# Reshaping an antibody against a Blastopirellula protein

The target is a carboxypeptidase regulatory-like domain-containing protein from Blastopirellula, possibly just one domain of it. The binder is an antibody Fv, numbered sequentially along each chain.

Target: MPKTNFTNRKPLCSAARSSLWVCGLLAFAGCGGSTYDVAPVKGQVTLDGEPIPQTSVMFLPDSGRPAVAITDEQGNYELAYTRDSRGAPPGIYRVEISTAALLSFPKPSDEKFPARYNTETELVYEVKDEINLIDFHLQKK

Starting design: VH: EVQLQQSGTVLARPGASVKMSCEASGYSLTKHIVHWVKQRPGQGLEWIGAISLGYLFVSYIQKFKGKAKLTAVTSTTSVYMELSSLTNEDSAVYYCTLVDSEDGRAYWGQGTLVTVSA VL: EIVLTQSPVTLSVTPGDSVSLSCRASRDVDSYFHWFQQTSHESPRLLIKYASELASGIPSRFSGSGSGTDFTLSINSVETEDFGMYFCQQSYNRQATFGGGTKLEIK

The predicted pose of the binder on its target:
């Protein structure tokens, strides 16, 4: 895993230039490439309008490494991908929201969210090649 | 049932590092939290920290921040602990353990003995 | 961090005796509190979960009580296989700590 690149951005496509010494102005526009290897993802989790702290937010790709966060006291989260990068690679994710999933010794009453948001998740979101603001305003029903 | 198999005994010198493993047979650890516990000879159990294999969530008790490093590879069955800057106080048995949320049972590895001597 | 204080440190008894082991938490842990047994040089095993729930396969002579900060493990009619170490654990939040242990030994 990369540990020296603390920003989530790729170097400019200029690293892929093979024949030209022209540097600087060859930003992503000339390559058609992505802006982020790991795009930032932030947001808030609420249940019936109440911000819920200490809630795991798990972005699960079809393959590869998931991205995870735990909500703060105001229900806000920012995904972590590796120790040194924050966000998730652009793509489609199934999302699991759970109060019990990361507890050391969980019991049934520790889960505050309906199964349709975790074990039987219906949440599917796209992480775009940009800064993503994704809120989860969920309902018990 | 979960079975946790830990790597073998380590003999190390002061100042060295050691990396030990914990492997779950026949189970994916992606939704489990694996805990690490230290036990010095004749002493009690000390919780070191925990890692979620699939989510890279890692937490440590303050005493072990900087001493222990919990990692997982892309494998869904194994987690690792590295201890750095070893001293005689690091001589202990180290256990991995988890609680399966579906059956409510606690599973413990057999322990890895680390002996630090000059 | 939450500190668990077990007492007594050592308890010497004769098989057939009934005993109680105490554990006190430095702050309220609700019922996120568990008891483990370690007999011999083997890994610990879970006896009681959530303060009072008997773990699978554990004999009914074991029981737990308490909530908040004060917890008790009781053994009704100690058997020879029960001698060893007993540890309390709290799992409040995403951290966990153990008590220092109580050694149950034959008199």
């Amino acid at each position: 895993m990369p540990k020296t690149n603390f920003t989530n951005r790729k170097p400019l496509c200029s690293a892929a230039r093979s024949s030209l010494w022209v540097c600087g102005l060859l930003a992503f526009a000339g390559c058609g490439g992505s802006t982020y290897d790991v795009a930032p993802v932030k947001g808030q989790v609420t249940l019936d309008g109440e911000p819920i702290p200490q809630t795991s937010v798990m972005f699960l790709p079809d393959s590869g490494r998931p991205a995870v966060a735990i909500t703060d006291e105001q229900g806000n989260y920012e995904l972590a991908y590796t120790r040194d990068s924050r966000g998730a690679p652009p793509g489609i994710y199934r999302v699991e929201i759970s109060t019990a999933a990361l507890l050391s010794f969980p019991k049934p009453s520790d889960e505050k969210f309906p199964a349709r948001y975790n074990t039987e998740t219906e949440l599917v979101y796209e992480v775009k090649d940009e800064i993503n603001l994704i809120d989860f305003h969920l309902q018990k029903k | 049932e979960v079975q946790l198999q830990q790597s073998g005994t380590v003999l190390a010198r002061p100042g060295a590092s050691v990396k030990m493993s914990c492997e779950a047979s026949g189970y994916s650890l992606t939704k489990h939290i694996v805990h690490w516990v230290k036990q010095r000879p004749g002493q009690g159990l000390e919780w070191i920290g925990a890692i979620s294999l699939g989510y890279l969530f890692v937490s440590y008790i303050q005493k072990f921040k900087g001493k222990a490093k919990l990692t997982a590879v892309t494998s869904t069955t194994s987690v690792y602990m590295e201890l750095s800057s070893l001293t005689n106080e690091d001589s202990a048995v180290y256990y991995c353990t988890l609680v399966d949320s579906e059956d409510g049972r606690a599973y413990w590895g057999q322990g890895t003995l680390v002996t630090v001597s000059a | 961090e939450i500190v668990l204080t077990q007492s007594p440190v050592t308890l010497s008894v004769t098989p057939g005796d009934s005993v109680s082991l105490s554990c006190r938490a430095s702050r309220d842990v609700d019922s996120y509190f568990h008891w483990f047994q370690q007999t011999s040089h083997e890994s610990p095993r879970l006896l009681i979960k959530y303060a009072s729930e008997l773990a699978s396969g554990i004999p009914s002579r074991f029981s737990g009580s308490g909530s908040g900060t004060d917890f008790t493990l009781s053994i009704n009619s100690v058997e020879t296989e029960d001698f060893g170490m007993y540890f309390c654990q709290q799992s409040y939040n995403r951290q966990a700590t153990f008590g220092g242990g109580t050694k149950l030994e034959i008199k």

Both antibody chains gather around the target's L102–K107 stretch. Target F105 rests against VH V99 and VL H34, L46, K49 and Y50, while VH I33 meets L102 and L103. Nearby, VH Y55 covers target M58, L60, P66 and V68, and VH K31 forms a salt bridge with E96.

All structures and outcomes here come from a prediction model, so real binding may differ. Each design is built on the best so far, the template, and compared with it. Below, binder residues carry a VH or VL label, and unlabelled ones belong to the target.

## 1. What do VH F57→W and VL R94→G do together?

Prediction: The design ranks about level with the template, which stays.

VH F57 in CDR-H2 lies against I70 and L102, whereas tryptophan meets S104 in a shifted pose. In CDR-L3, VL R94 hydrogen-bonds to Q54 and touches L102 and L103. Glycine trades all that for a backbone hydrogen bond to S104. Gains and losses may cancel.

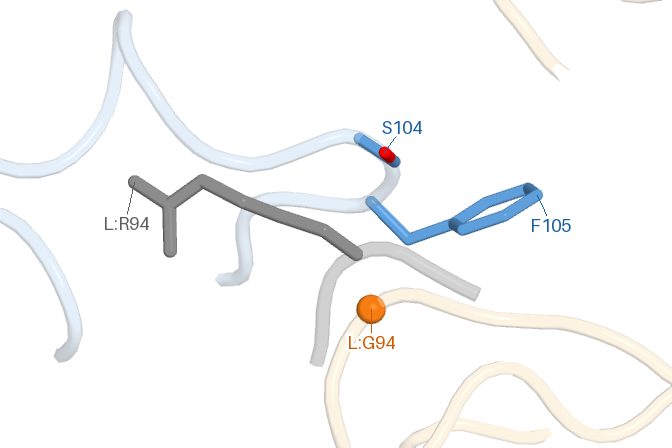
VL R94→G near S104 and F105, with the old binder laid onto the new pose, the old side chain gray, the new orange and target residues blue. Only one of the repeated predictions is pictured each time, with dashes for its possible hydrogen bonds; only those that persist from model to model count as bonds in the text.

## 2. How do VH G54→D and VH V99→T fare?

Prediction: The pair comes out far behind.

VH G54 only grazes P66, and VH V99 in CDR-H3 leans on F105. The variant has no reliable placement. Aspartate may crowd the glycine's spot, or threonine's hydroxyl may suit a phenyl ring poorly, but the effects cannot be separated.

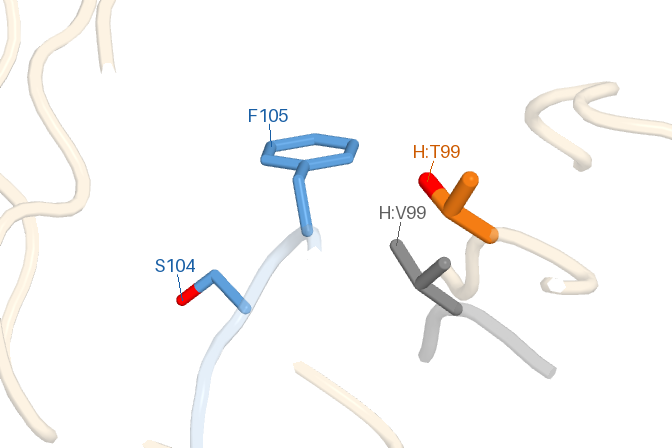
VH V99→T with target S104 and F105.

## 3. What happens with VL R94→Y alone?

Prediction: It ranks worse.

Arginine offers a polar tip to Q54 and a flexible stem to L102 and L103. A rigid ring may fit that space less well, though the model cannot place this variant with confidence.

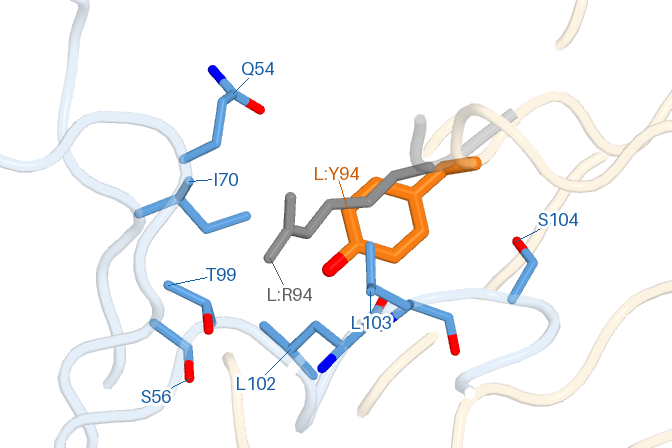
VL R94→Y laid onto the earlier pose, near Q54, L102, L103 and S104.

## 4. What about VH Y55→V with VH F57→E?

Prediction: These swaps are predicted to destabilize the complex severely.

Both CDR-H2 rings cover largely nonpolar surface, VH Y55 around M58 and V68, and VH F57 at I70 and L102. No dependable pose emerges without them. Shrinking one and charging the other plausibly weakens that cover.

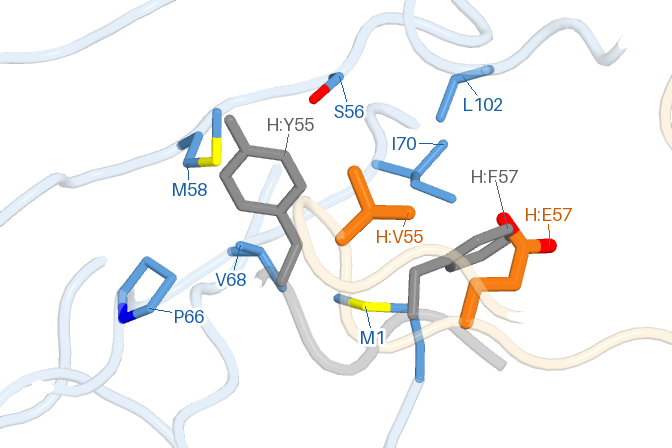
VH Y55→V and VH F57→E near M58, P66, V68, I70 and L102.

## 5. How does VL S91→M combine with VL R94→Y?

Prediction: The design falls far behind the template.

VL S91 just brushes S104 and F105, and the variant's pose is uncertain. The drop exceeds that for the tyrosine alone, suggesting that methionine adds a problem, perhaps too much bulk beside F105.

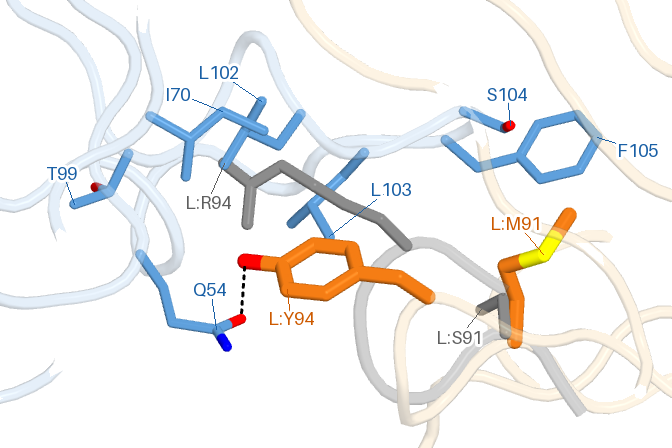
VL S91→M and VL R94→Y near Q54, L103, S104 and F105.

## 6. Does VL N93→I make a difference?

Prediction: It ranks far better and becomes the template.

Neither side chain holds a steady target contact, yet the pose shifts. VH K31 gains M58, VH H35 hydrogen-bonds to S104, and VH F57 leaves L102. The effect may be indirect, through the shape of CDR-L3, since local contacts do not explain it.

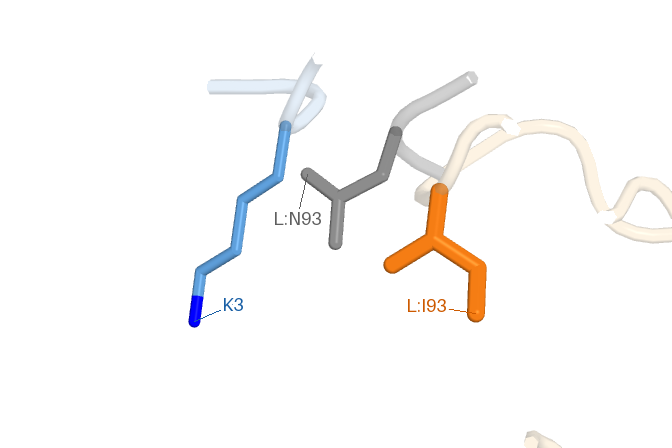
VL N93→I near target K3, with the old binder laid onto the new pose.

## 7. What comes of VH V99→L and VL Y32→I?

Prediction: Together they rank far worse.

VH V99 touches F105, while VL Y32 in CDR-L1 lies against K107 and D110 and hydrogen-bonds to the latter. Isoleucine cannot supply that bond. This is a possible cause, but the pose is unreliable and the leucine may contribute.

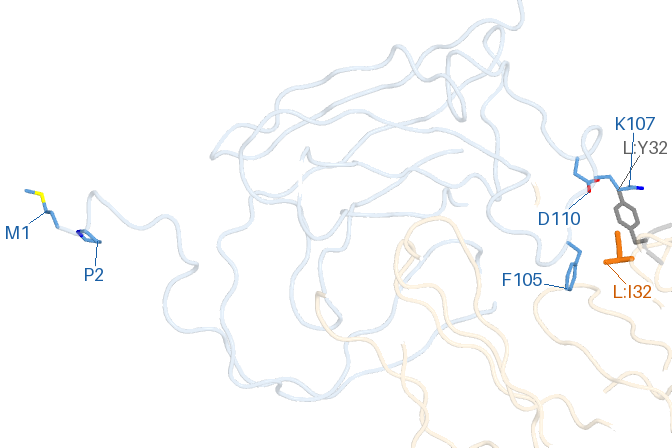
VL Y32→I near F105, K107 and D110.

## 8. How do VH L53→I and VL D30→W compare?

Prediction: This design comes out behind.

VH L53 nestles against I70 and L102, and VL D30 skims K107. Neither replacement keeps a steady contact. Isoleucine's earlier branch may spoil the fit, while tryptophan removes a negative charge near the lysine.

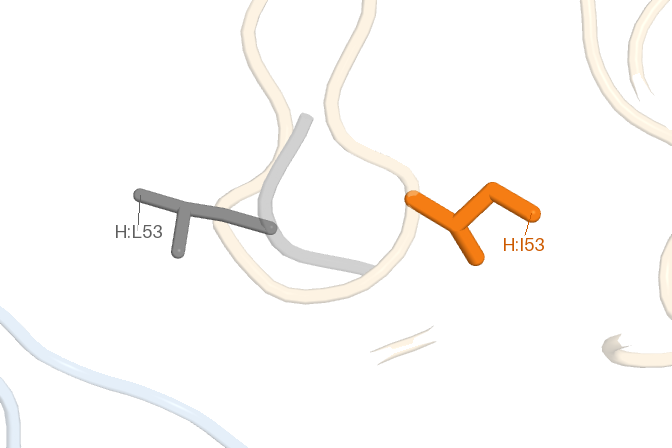
VH L53→I, with the old binder laid onto the new pose and no target residue close enough to draw.

## 9. What does VH G54→I bring?

Prediction: The swap is expected to destabilize the complex strongly.

In this template, the glycine backbone hydrogen-bonds to R65. Isoleucine touches M58, P66 and V68 instead, while VH T30 loses P66 and VH L56 loses A80. The loop seems to need glycine's small size or flexibility, which also fits the aspartate in design 2.

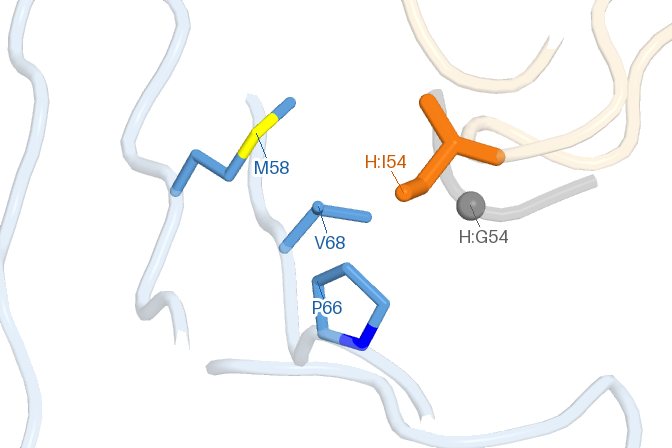
VH G54→I beside M58, P66 and V68.

## 10. Where does VL R94→N lead?

Prediction: It lands far behind the template.

The arginine now has no steady target contact. Asparagine reaches L103 and S104, hydrogen-bonding to the S104 backbone. But the pose shifts, VH I33 leaves L103, VH H35 loses its bond to S104 and VL's partner chain also drops the VH L56 contact with A80. The new contacts may come at the expense of a better overall fit.

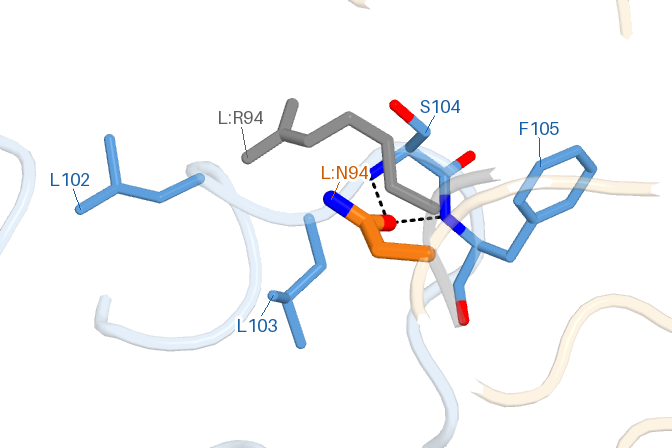
VL R94→N near L102 through F105, with the old binder laid onto the new pose.

## 11. What follows from VH I33→F and VL S31→D?

Prediction: The pair comes out ahead and is carried forward.

In CDR-H1, VH I33 touches only L103, whereas phenylalanine spans L102, L103 and S104. In CDR-L1, aspartate turns the serine's hydrogen bond with K107 into a salt bridge. VH H35 loses its bond to S104, but broader packing and matched charges could each outweigh that. Neither swap is tested alone.

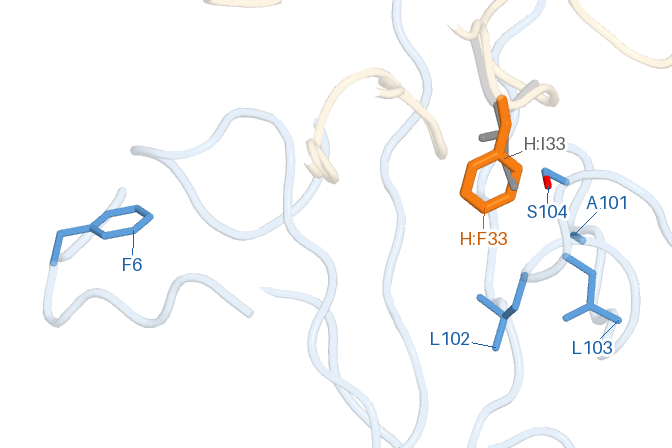
VH I33→F near A101, L102, L103 and S104.

## 12. What is the effect of VH F57→V with VL Y32→F?

Prediction: The result ranks far worse.

Valine hardly reaches I70, which VH F57 rests against. VL F32 keeps K107 but, lacking a hydroxyl, loses D110, and the pose shifts. As in design 7, the missing hydrogen bond is a suspect, though a second swap again clouds the picture.

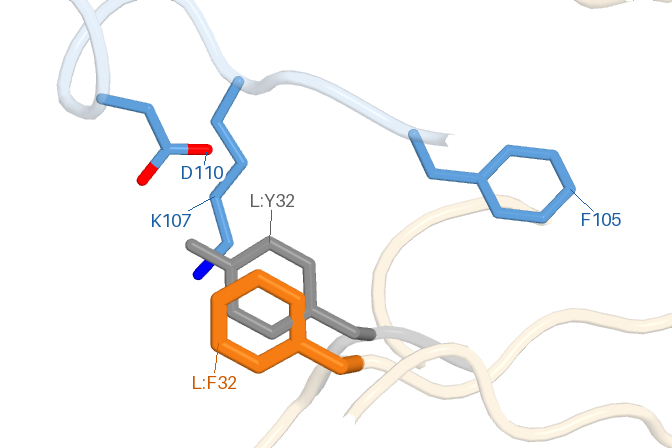
VL Y32→F with F105, K107 and D110.

## 13. How do VH V99→Y and VL R94→T work together?

Prediction: They are predicted to stabilize the complex, giving a new template.

Tyrosine extends the valine's contact with F105 to P106, and aromatic rings often pair well with proline. VL R94 only grazes L102, and threonine makes no steady contact. Elsewhere, VL S91 settles against F105 as VL K49 leaves it. The tyrosine is a tempting explanation, but the credit belongs to the pair.

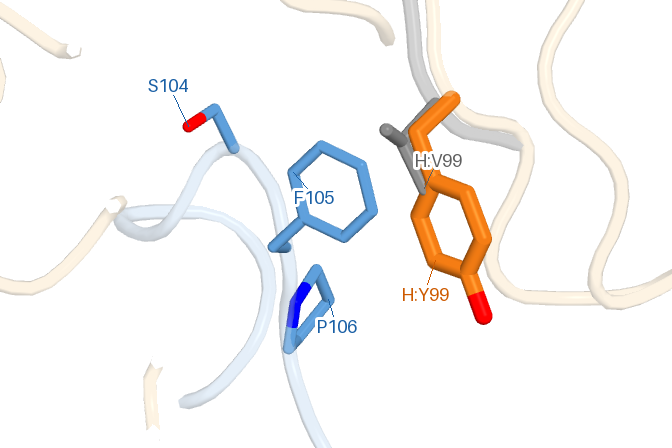
VH V99→Y beside S104, F105 and P106.

## 14. What changes with VL S91→G?

Prediction: The design ranks far below the template.

Serine sits against F105, which glycine scarcely reaches, and a new backbone hydrogen bond from VL I93 to S104 does not compensate. Taken with the methionine in design 5, this suggests a space suited to a small side chain.

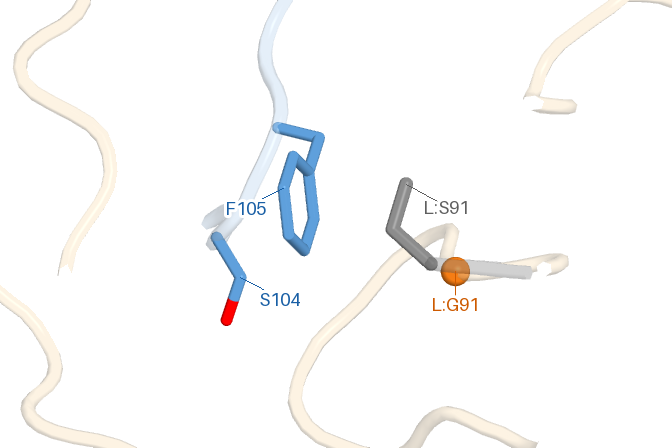
VL S91→G with S104 and F105.

## 15. How does VH Y55→L perform?

Prediction: It ranks worse, so the template stays.

The tyrosine now only skims R65. Leucine finds F6 and L102, but VH K31 loses M58 and L60, and VH L53 loses L102. The tyrosine may help position its neighbours despite touching little itself.

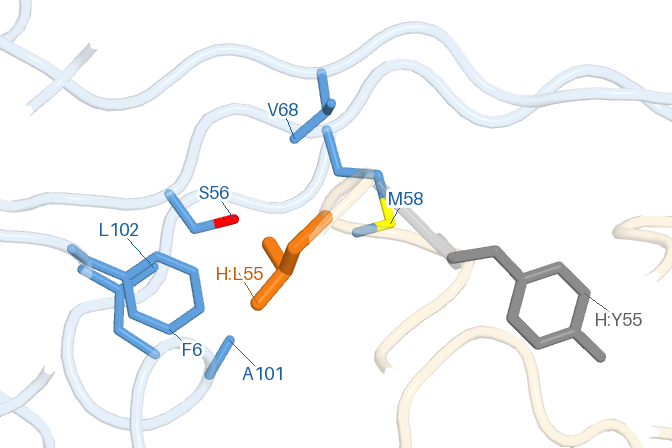
VH Y55→L near F6, M58, V68 and L102, with the old binder laid onto the new pose.

## What this target wants

Design 13 is the best overall, ranking far above the start with a confidently modelled interface. It carries VH I33→F and V99→Y, plus VL S31→D, N93→I and R94→T.

Final design: VH: EVQLQQSGTVLARPGASVKMSCEASGYSLTKHFVHWVKQRPGQGLEWIGAISLGYLFVSYIQKFKGKAKLTAVTSTTSVYMELSSLTNEDSAVYYCTLYDSEDGRAYWGQGTLVTVSA VL: EIVLTQSPVTLSVTPGDSVSLSCRASRDVDDYFHWFQQTSHESPRLLIKYASELASGIPSRFSGSGSGTDFTLSINSVETEDFGMYFCQQSYITQATFGGGTKLEIK

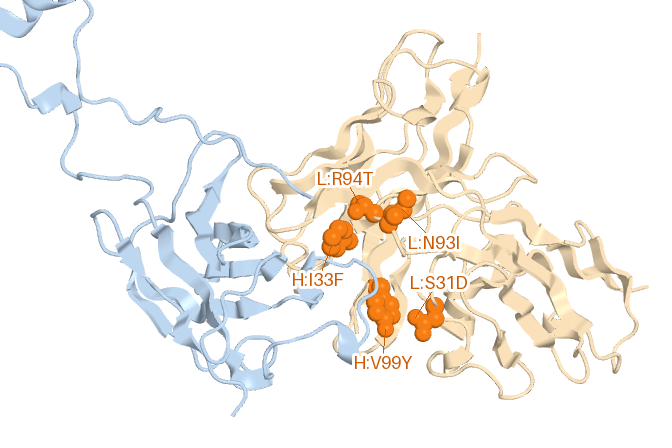
The final complex, with the target pale blue, the binder pale orange and side chains that differ from the start as orange spheres.

The predictions favor aromatic cover along L102–K107: VH F33 over L102 through S104, VH Y99 against F105 and P106, and VL H34 and Y50 around F105, with a small serine at VL 91. Charged target residues get complementary partners, with VL D31 at K107, the VL Y32 hydroxyl at D110 and VH K31 at E96. Several of these preferences rest on paired swaps or modelled contacts alone.

In CDR-H2, the predictions favor leucine at VH 53 against I70 and L102, glycine at VH 54, and aromatic rings at VH 55 and 57. In CDR-L3, they favor isoleucine at VL 93 despite its lack of steady contact, and accept threonine at VL 94.

They disfavor enlarging VH G54, shrinking the CDR-H2 rings, removing the VL Y32 hydroxyl, glycine or methionine at VL 91, and tyrosine or asparagine at VL 94. New contacts at a swapped position are not enough when its neighbours lose theirs.